Biochemist: The target is a BFN domain-containing protein from Candidatus Marsarchaeota.

Target sequence: MGVLGVYKVNSGNSSDDVVFLVDESNQFVLPIFIGPNEAMSIQLALEGIKTERPITHDLIVNLLDELHVELEKVTIDGIIKNTYIATLYLRDLKADRLIKVDARPSDSIAIALRTGTQIYANSSLKEQMIPKSSLKLPEKDQGEKDDDDIINSPYGV

Starting minibinder: SEESEEERRERRRRLLRYLMNLVRMYKAAGSEEDKEYYRRKIEAMLELLKDVDEEEIEELMRQ

Predicted structure:
């Protein structure tokens, strides 16, 4: 799985953020609802933007590095009550031991993008995938600003 | 624009399957918080997807 992008959808006084994971064929996507802070973190990683200070996911990567722990892979394991679950597969390099940590998909994706780590999805999640061609893809790759209001805004469109 | 009728039907089937799973969760939700959560997810996807009959989905939510 790759990361296609992150999209904000405004509805009344609230908004939702969705990350789309894309399969290796580039034909199907997995929609995952995430929080706004995590959406921003993922977007920064996708664009290679470094902030003046490390944000939470940068700090986590720095801690893993200092502890000599490598992220080997991330898996999106399944869905429970329509909430996706993920696992970080960590290698303690000094002990040569595998450590599995349950995580939110948003945090797992944010860390995987920063470390260049492969993201996998359980094959059971194929039922949750939709055709990439069915998306109203905004031409809003410059939309880190306010063009969410133009294309995905619920207020007037 | 030259998508075949069969390709259009298959895309619609996949979209409906995805949305119907959310509708099922919405209907099965035991709290108002959970119902609102799923309603927002459905509404968000309706904004991001093309070729979806929004009135059909809203009707299914009311059943």
């Amino acid at each position: 799985m790759g990361v296609l992008g992150v999209y904000k959808v405004n509805s009344g006084n609230s908004s939702d953020d969705v990350v789309f994971l894309v399969d290796e064929s580039n034909q199907f996507v997995l929609p995952i609802f995430i929080g706004p802070n995590e959406a921003m973190s993922i977007q920064l990683a996708l664009e290679g933007i470094k902030t003046e200070r490390p944000i939470t996911h940068d700090l986590i990567v720095n801690l893993l590095d200092e502890l000599h722990v490598e992220l080997e892979k991330v898996t999106i394991d399944g869905i429970i009550k329509n909430t996706y679950i993920a696992t970080l597969y960590l290698r303690d390099l000094k002990a040569d031991r595998l450590i599995k940590v349950d995580a939110r998909p948003s945090d797992s994706i944010a860390i995987a993008l920063r470390t260049g780590t492969q993201i996998y999805a359980n094959s059971s999640l194929k039922e949750q995938m939709i055709p990439k061609s069915s998306l109203k893809l905004p031409e809003k790759d410059q939309g880190e600003k306010d063009d969410d209001d133009i294309i995905n805004s619920p207020y007037g469109v | 624009s030259e998508e075949s009728e069969e390709e259009r039907r298959e895309r619609r089937r996949r979209l409906l399957r995805y949305l119907m799973n959310l509708v099922r969760m919405y209907k099965a939700a035991g709290s108002e918080e959970d119902k609102e959560y799923y309603r927002r997810k459905i509404e968000a996807m309706l904004e991001l997807l093309k070729d979806v009959d929004e009135e059909e989905i809203e009707e299914l939510m009311r059943q």

Structural biologist: All structures and binding changes here come from computational predictions rather than measurements.

Biochemist: What's the effect of the binder substitutions Lys41→Val, Met45→Trp and Leu49→His on binding?

Structural biologist: Strongly negative, by prediction. Originally, Lys41 in helix 2 touches target Phe33, Met45 meets target Pro31 and Phe33, and the loop residue Leu49 touches target Ser134. The variant cannot be placed reliably, so the cause is unclear.

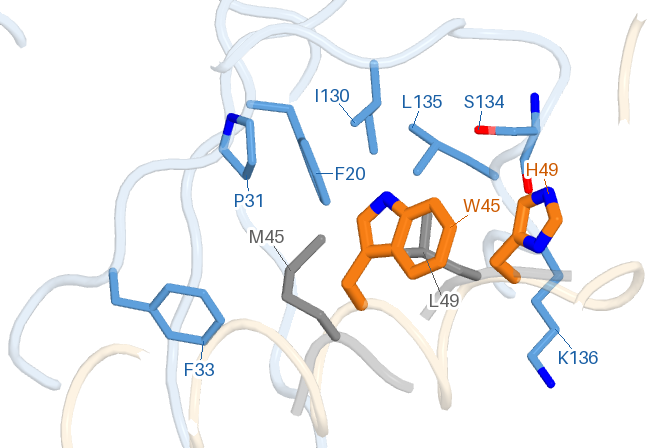
Leu49→His and Met45→Trp near target Phe20, Pro31, Phe33 and Ser134, with old side chains gray, new ones orange and target residues blue. Only one of the repeated predictions is pictured each time, with dashes for its possible hydrogen bonds; the discussion ignores those that don't recur across predictions.

Biochemist: What's the verdict on Glu47→Arg with Leu49→Arg?

Structural biologist: Unfavorable: much weaker predicted binding. Glu47 in helix 2 lies against target Val9, but neither arginine can be located with confidence. Replacing a hydrophobic leucine with a charge may be costly.

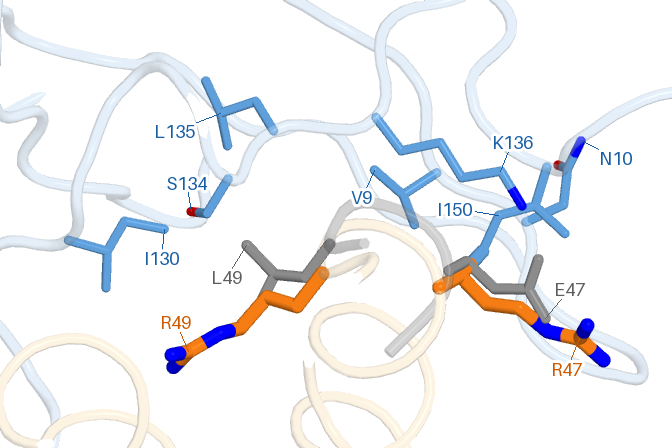
Glu47→Arg and Leu49→Arg near target Val9, Ile130 and Ser134.

Biochemist: Could you help me understand how Glu47→Gly with Leu48→His affects recognition?

Structural biologist: Predicted recognition suffers badly. Leu48 in helix 2 nestles against target Val9, Val18 and Phe20, and forms a backbone hydrogen bond with target Lys136. No dependable complex emerges for the variant. Histidine probably suits that greasy patch poorly, and glycine may loosen the helix.

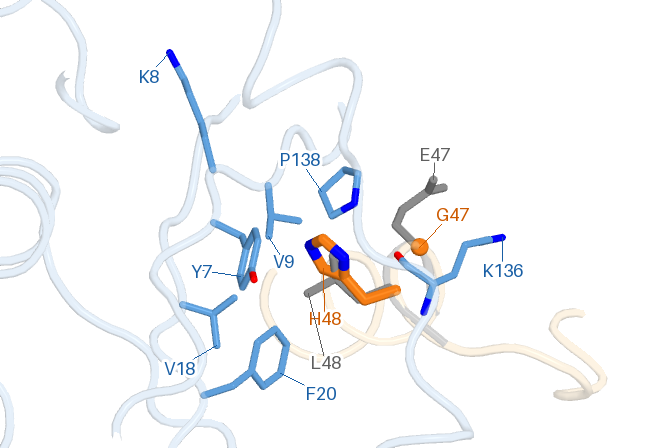
Leu48→His and Glu47→Gly near target Val9, Val18 and Phe20.

Biochemist: Does Arg14→Lys with Leu48→Phe give better affinity than the baseline?

Structural biologist: No, about equal predicted affinity. In helix 1, Lys14 keeps arginine's contact with target Phe28 but loses Pro131. Phe48 retains target Val18, Phe20 and the backbone bond, trading Val9 for Tyr7 and Leu137. The patch seems to accept another large hydrophobic residue. The starting design remains the baseline.

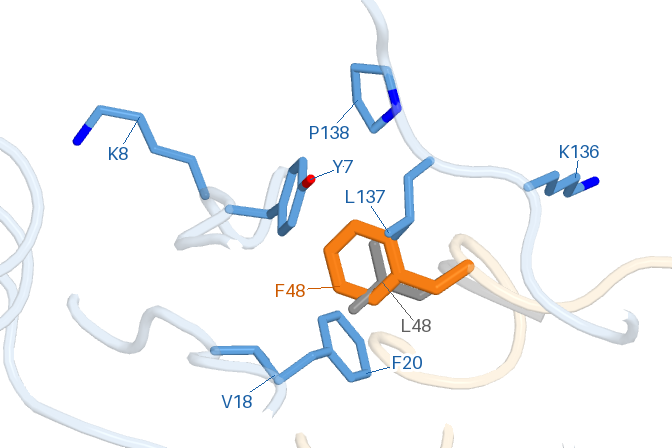
Leu48→Phe near target Tyr7, Val18, Phe20 and Leu137.

Biochemist: Explain briefly how Tyr38→Ser, Ala44→Arg and Leu49→Met change binding.

Structural biologist: They erode predicted binding. In helix 2, Tyr38 touches target Asn82, while Ala44 sits against target Val9, Asp16 and Phe33. Arginine may be too large there, though the variant's placement is too uncertain to tell.

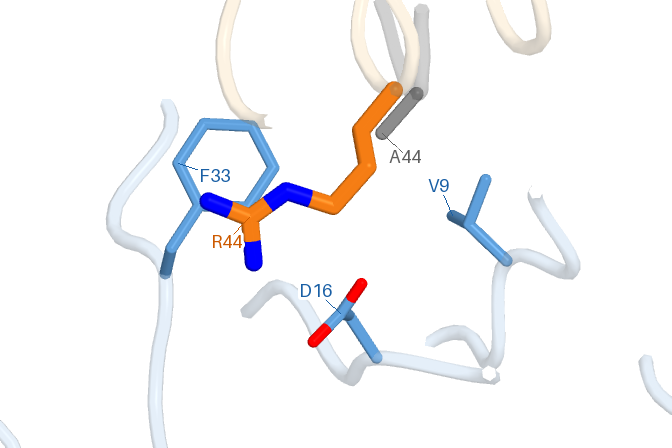
Ala44→Arg near target Val9, Asp16 and Phe33.

Biochemist: What's the effect of Tyr18→Met with Met25→Tyr?

Structural biologist: Neutral, as modelled, so the baseline stands. In helix 1, Tyr18 covers target Pro31, Gln128 and Ile130; methionine keeps only Ile130. Position 25 shifts from target Asn82 to Lys81, and binder Leu22 replaces Tyr38 against Asn82. Gains and losses may cancel.

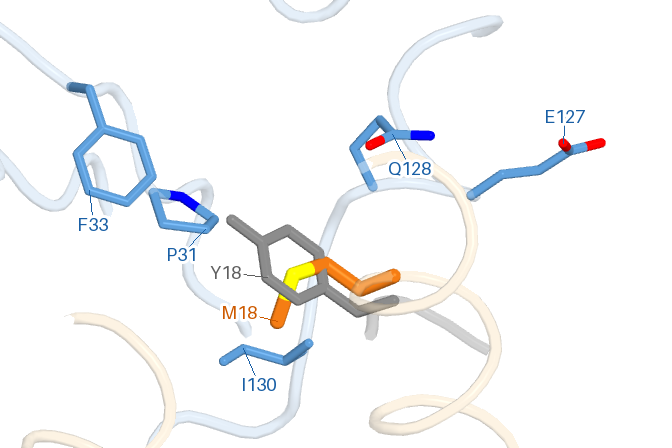
Tyr18→Met near target Pro31, Gln128 and Ile130.

Biochemist: And the verdict on Arg40→His with Leu49→Glu?

Structural biologist: Unfavorable: far weaker computed binding, with no trustworthy arrangement. Arg40 in helix 2 forms a salt bridge with target Asp16 and a hydrogen bond to the target's Ser15 backbone. Shorter, mostly neutral histidine probably cannot do both, and the new charge at 49 may also hurt.

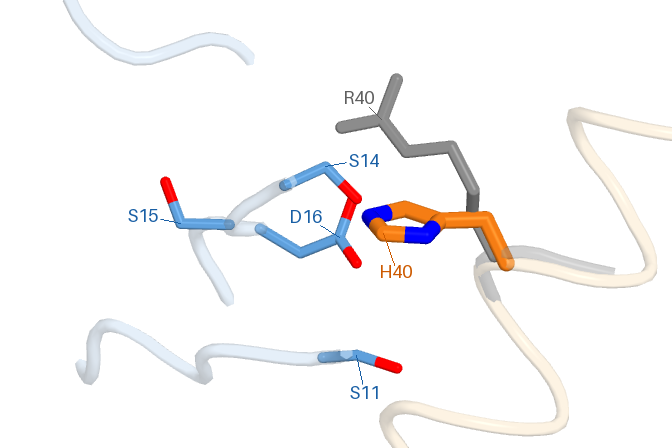
Arg40→His near target Ser15 and Asp16.

Biochemist: How do Arg14→Tyr and Asn21→Gln affect recognition?

Structural biologist: Predicted recognition improves, making this the new baseline. Tyr14 keeps arginine's partners, target Phe28 and Pro131, whose rings plausibly suit an aromatic neighbor. In helix 1, Asn21 bonds to target Gln128, whereas the longer Gln21 hydrogen-bonds to the target's Glu127 backbone. Either substitution could be responsible.

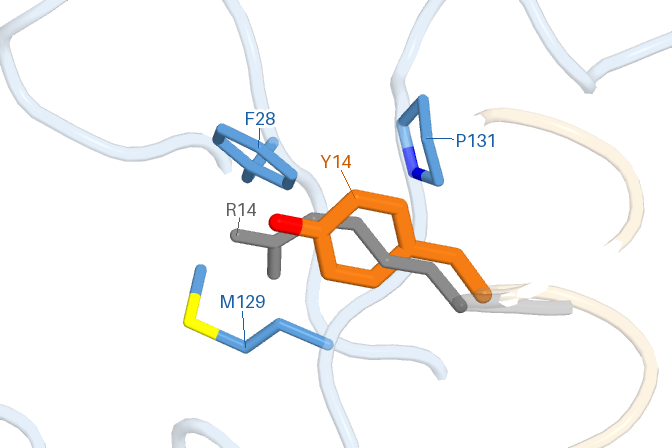
Arg14→Tyr near target Phe28 and Pro131.

Biochemist: Do Leu15→Phe, Tyr18→Leu and Leu48→Asn give better affinity than this baseline?

Structural biologist: No, much poorer predicted affinity. Leu15 in helix 1 touches target Ile130 and Ser134, and Tyr18 also meets Ile130. The variant has no reliable binding position. I suspect polar Asn48 against the hydrophobic patch, but cannot separate its effect.

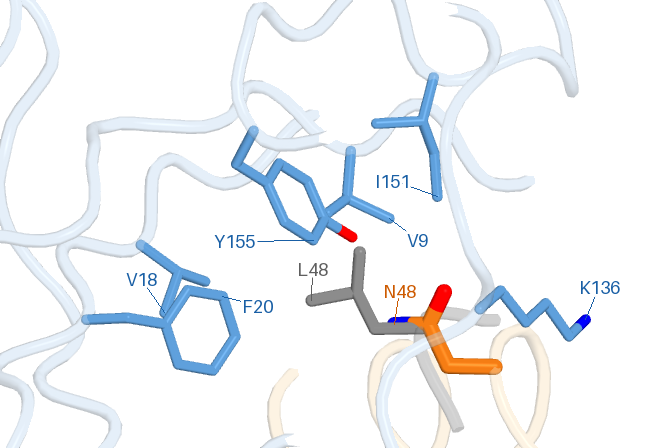
Leu48→Asn near target Val9, Val18 and Phe20, with the variant superimposed on the earlier design's pose.

Biochemist: Briefly, how do Lys41→Arg and Glu47→Lys change binding?

Structural biologist: They boost predicted binding, and both enter the baseline. Lys41 pairs with target Asp16 in the preceding model; arginine gives that up, keeps Phe33 and hydrogen-bonds to the target's Asn82 backbone. Lys47 keeps target Val9, loses a hydrogen bond to Lys136 and gains a salt bridge with Asp149. Charge matching may help, although arginine at 47 fares badly alongside Arg49.

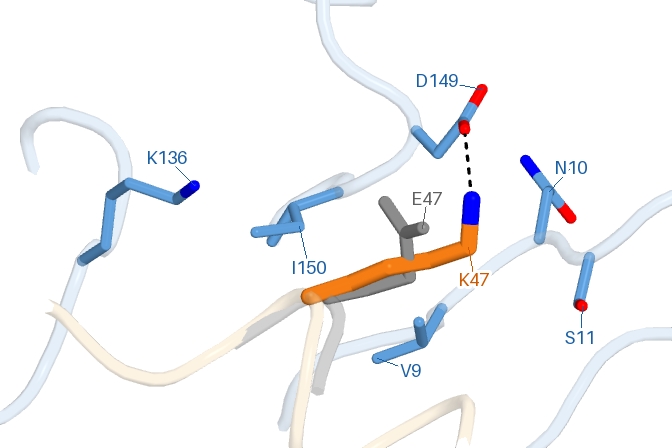
Glu47→Lys near target Val9, Lys136 and Asp149.

Biochemist: What's the effect of Ala44→Met with Met45→Trp?

Structural biologist: Strongly negative in the prediction. Both keep their contacts, while Met44 adds target Asp16 and Trp45 adds target Phe20 and Ile130. However, binder Tyr14, Leu15 and Tyr18 lose target Phe28, Ile130 and Pro31, respectively. The added bulk may displace helix 1.

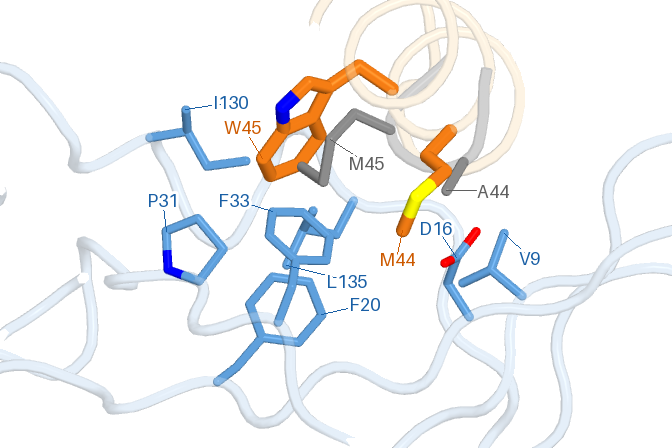
Met45→Trp and Ala44→Met near target Asp16, Phe20, Phe33 and Ile130.

Biochemist: What's the verdict on Tyr18→Phe, Gln21→Asn and Leu49→Phe?

Structural biologist: Indifferent: no real predicted change, so none is kept. Phe18 retains tyrosine's contacts, suggesting the hydroxyl is dispensable. Asn21 loses the hydrogen bonds to target Glu127 and Gln128. Phe49 reaches beyond target Ser134 to the hydrophobic Phe20, Val29, Ile130 and Leu135, perhaps compensating.

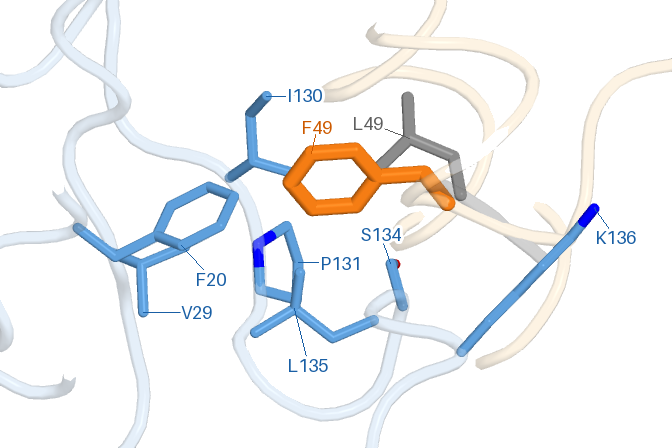
Leu49→Phe near target Phe20, Val29, Ile130 and Leu135.

Biochemist: Help me understand what Glu3→Asp, Leu15→Glu and Glu54→Pro do to recognition.

Structural biologist: Recognition improves in the model, and the baseline takes all three. Glu15 gives up target Ile130 but hydrogen-bonds to Ser134, whose hydroxyl is a natural partner for a carboxylate. Binder Arg17 also gains a bond to the target's Glu127 backbone. Positions 3, in a loop, and 54, in helix 3, have no lasting target contact before or after, but could contribute indirectly.

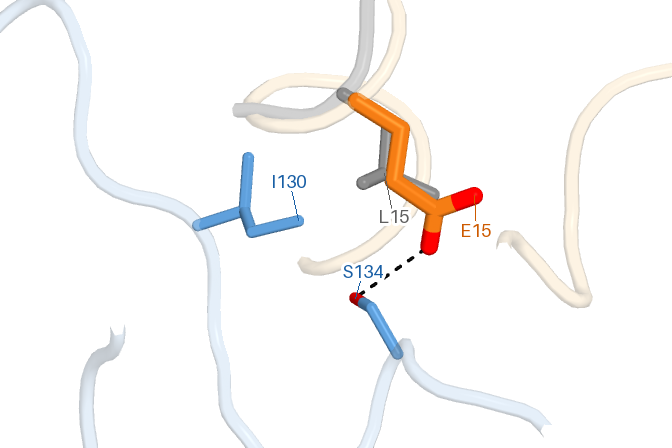
Leu15→Glu near target Ile130 and Ser134.

Biochemist: Do Leu16→Lys, Tyr37→Phe and Leu60→Glu give better affinity than the baseline?

Structural biologist: Yes, better predicted affinity, and they carry forward. Positions 16 in helix 1 and 60 in helix 3 make no persistent target contact either way. In helix 2, Tyr37 grazes target Asn82, while Phe37 only brushes target Lys81 and Thr83. These contacts don't explain the gain.

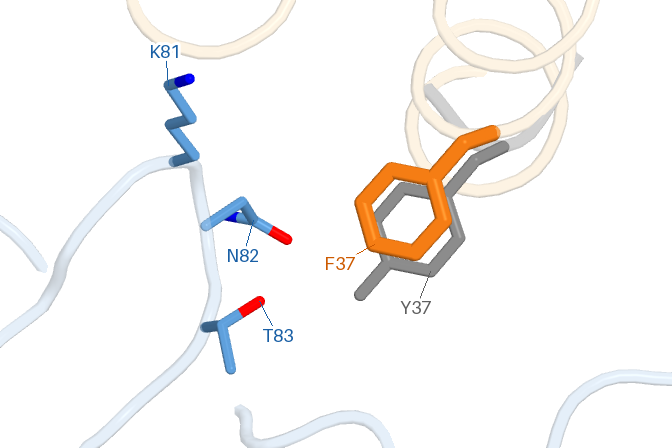
Tyr37→Phe near target Lys81, Asn82 and Thr83.

Biochemist: Explain how Leu48→Ala with Lys50→Met changes binding.

Structural biologist: It erodes computed binding. Ala48 keeps the backbone bond but loses leucine's contacts with target Val9, Phe20 and Ile150, probably leaving a gap. In the loop, Met50 still lies along target Ser134, Leu135 and Lys136, but lacks lysine's hydrogen bond to the Ser133 backbone.

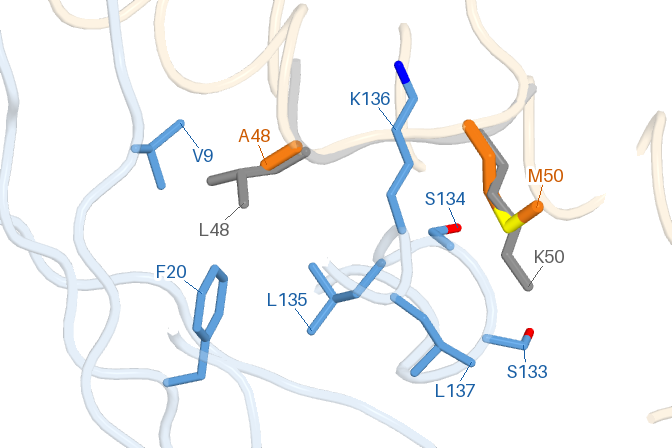
Leu48→Ala and Lys50→Met near target Val9, Phe20, Ser133 and Lys136.

Biochemist: What's the effect of Arg11→Gly, Arg40→Glu and Lys50→Phe?

Structural biologist: Strongly negative, as predicted. In helix 1, Arg11 rests on target Pro131 and Ser133, whereas glycine hardly reaches the target. Glu40 loses the bond to target Ser15 and faces Asp16 with a like charge, probably causing repulsion. Phe50 also loses the bond to target Ser133.

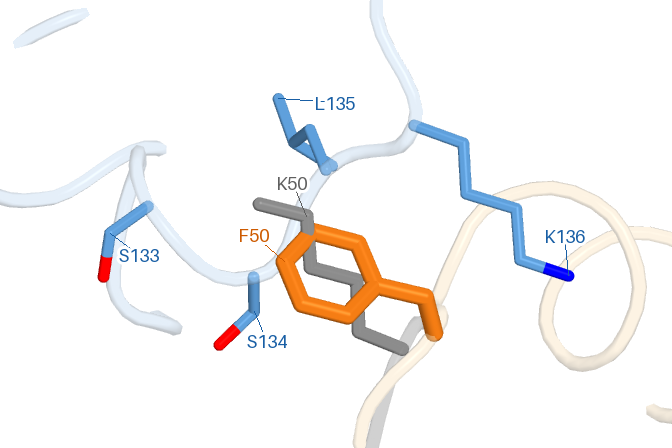
Lys50→Phe near target Ser133, Ser134, Leu135 and Lys136.

Biochemist: Which design comes out best overall?

Structural biologist: The one combining Glu3→Asp, Arg14→Tyr, Leu15→Glu, Leu16→Lys, Asn21→Gln, Tyr37→Phe, Lys41→Arg, Glu47→Lys, Glu54→Pro and Leu60→Glu. Its predicted binding is far better than the starting design's, with a confidently modelled interface.

Final sequence: SEDSEEERRERRRYEKRYLMQLVRMYKAAGSEEDKEFYRRRIEAMLKLLKDVDPEEIEEEMRQ

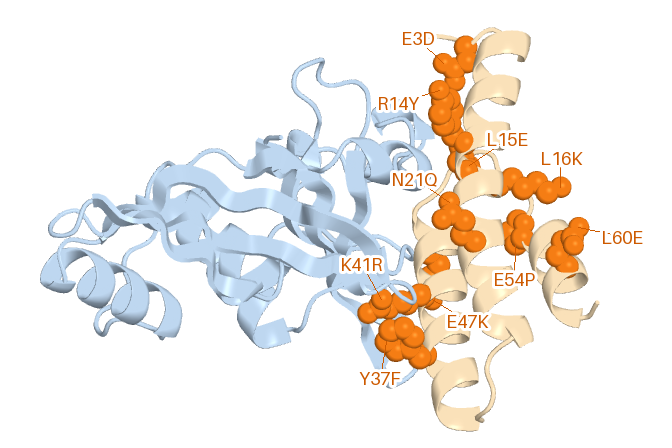
The final complex, with the target pale blue, the binder pale orange and side chains that differ from the start as orange spheres.

Biochemist: So what does this target want from a binder?

Structural biologist: The substitutions come in groups, so individual preferences are inferences. The predictions favor a hydrophobic center: leucine or phenylalanine at binder position 48 against the target's Phe20 patch, leucine or phenylalanine at 49, and compact Ala44 with flexible Met45 over target Phe33. In helix 1, they favor Tyr14 against target Phe28 and Pro131, and an aromatic or methionine at 18 against target Ile130.

Around that center, they favor matched polar partners: binder Arg40 with target Asp16, Arg41 with Asn82, Lys47 with Asp149, Glu15 with Ser134, Gln21 with Glu127 and Gln128, and Lys50 with the Ser133 backbone. They argue against extra bulk at 44 and 45, small or polar residues at 48, charge at 49, and an acidic side chain facing target Asp16.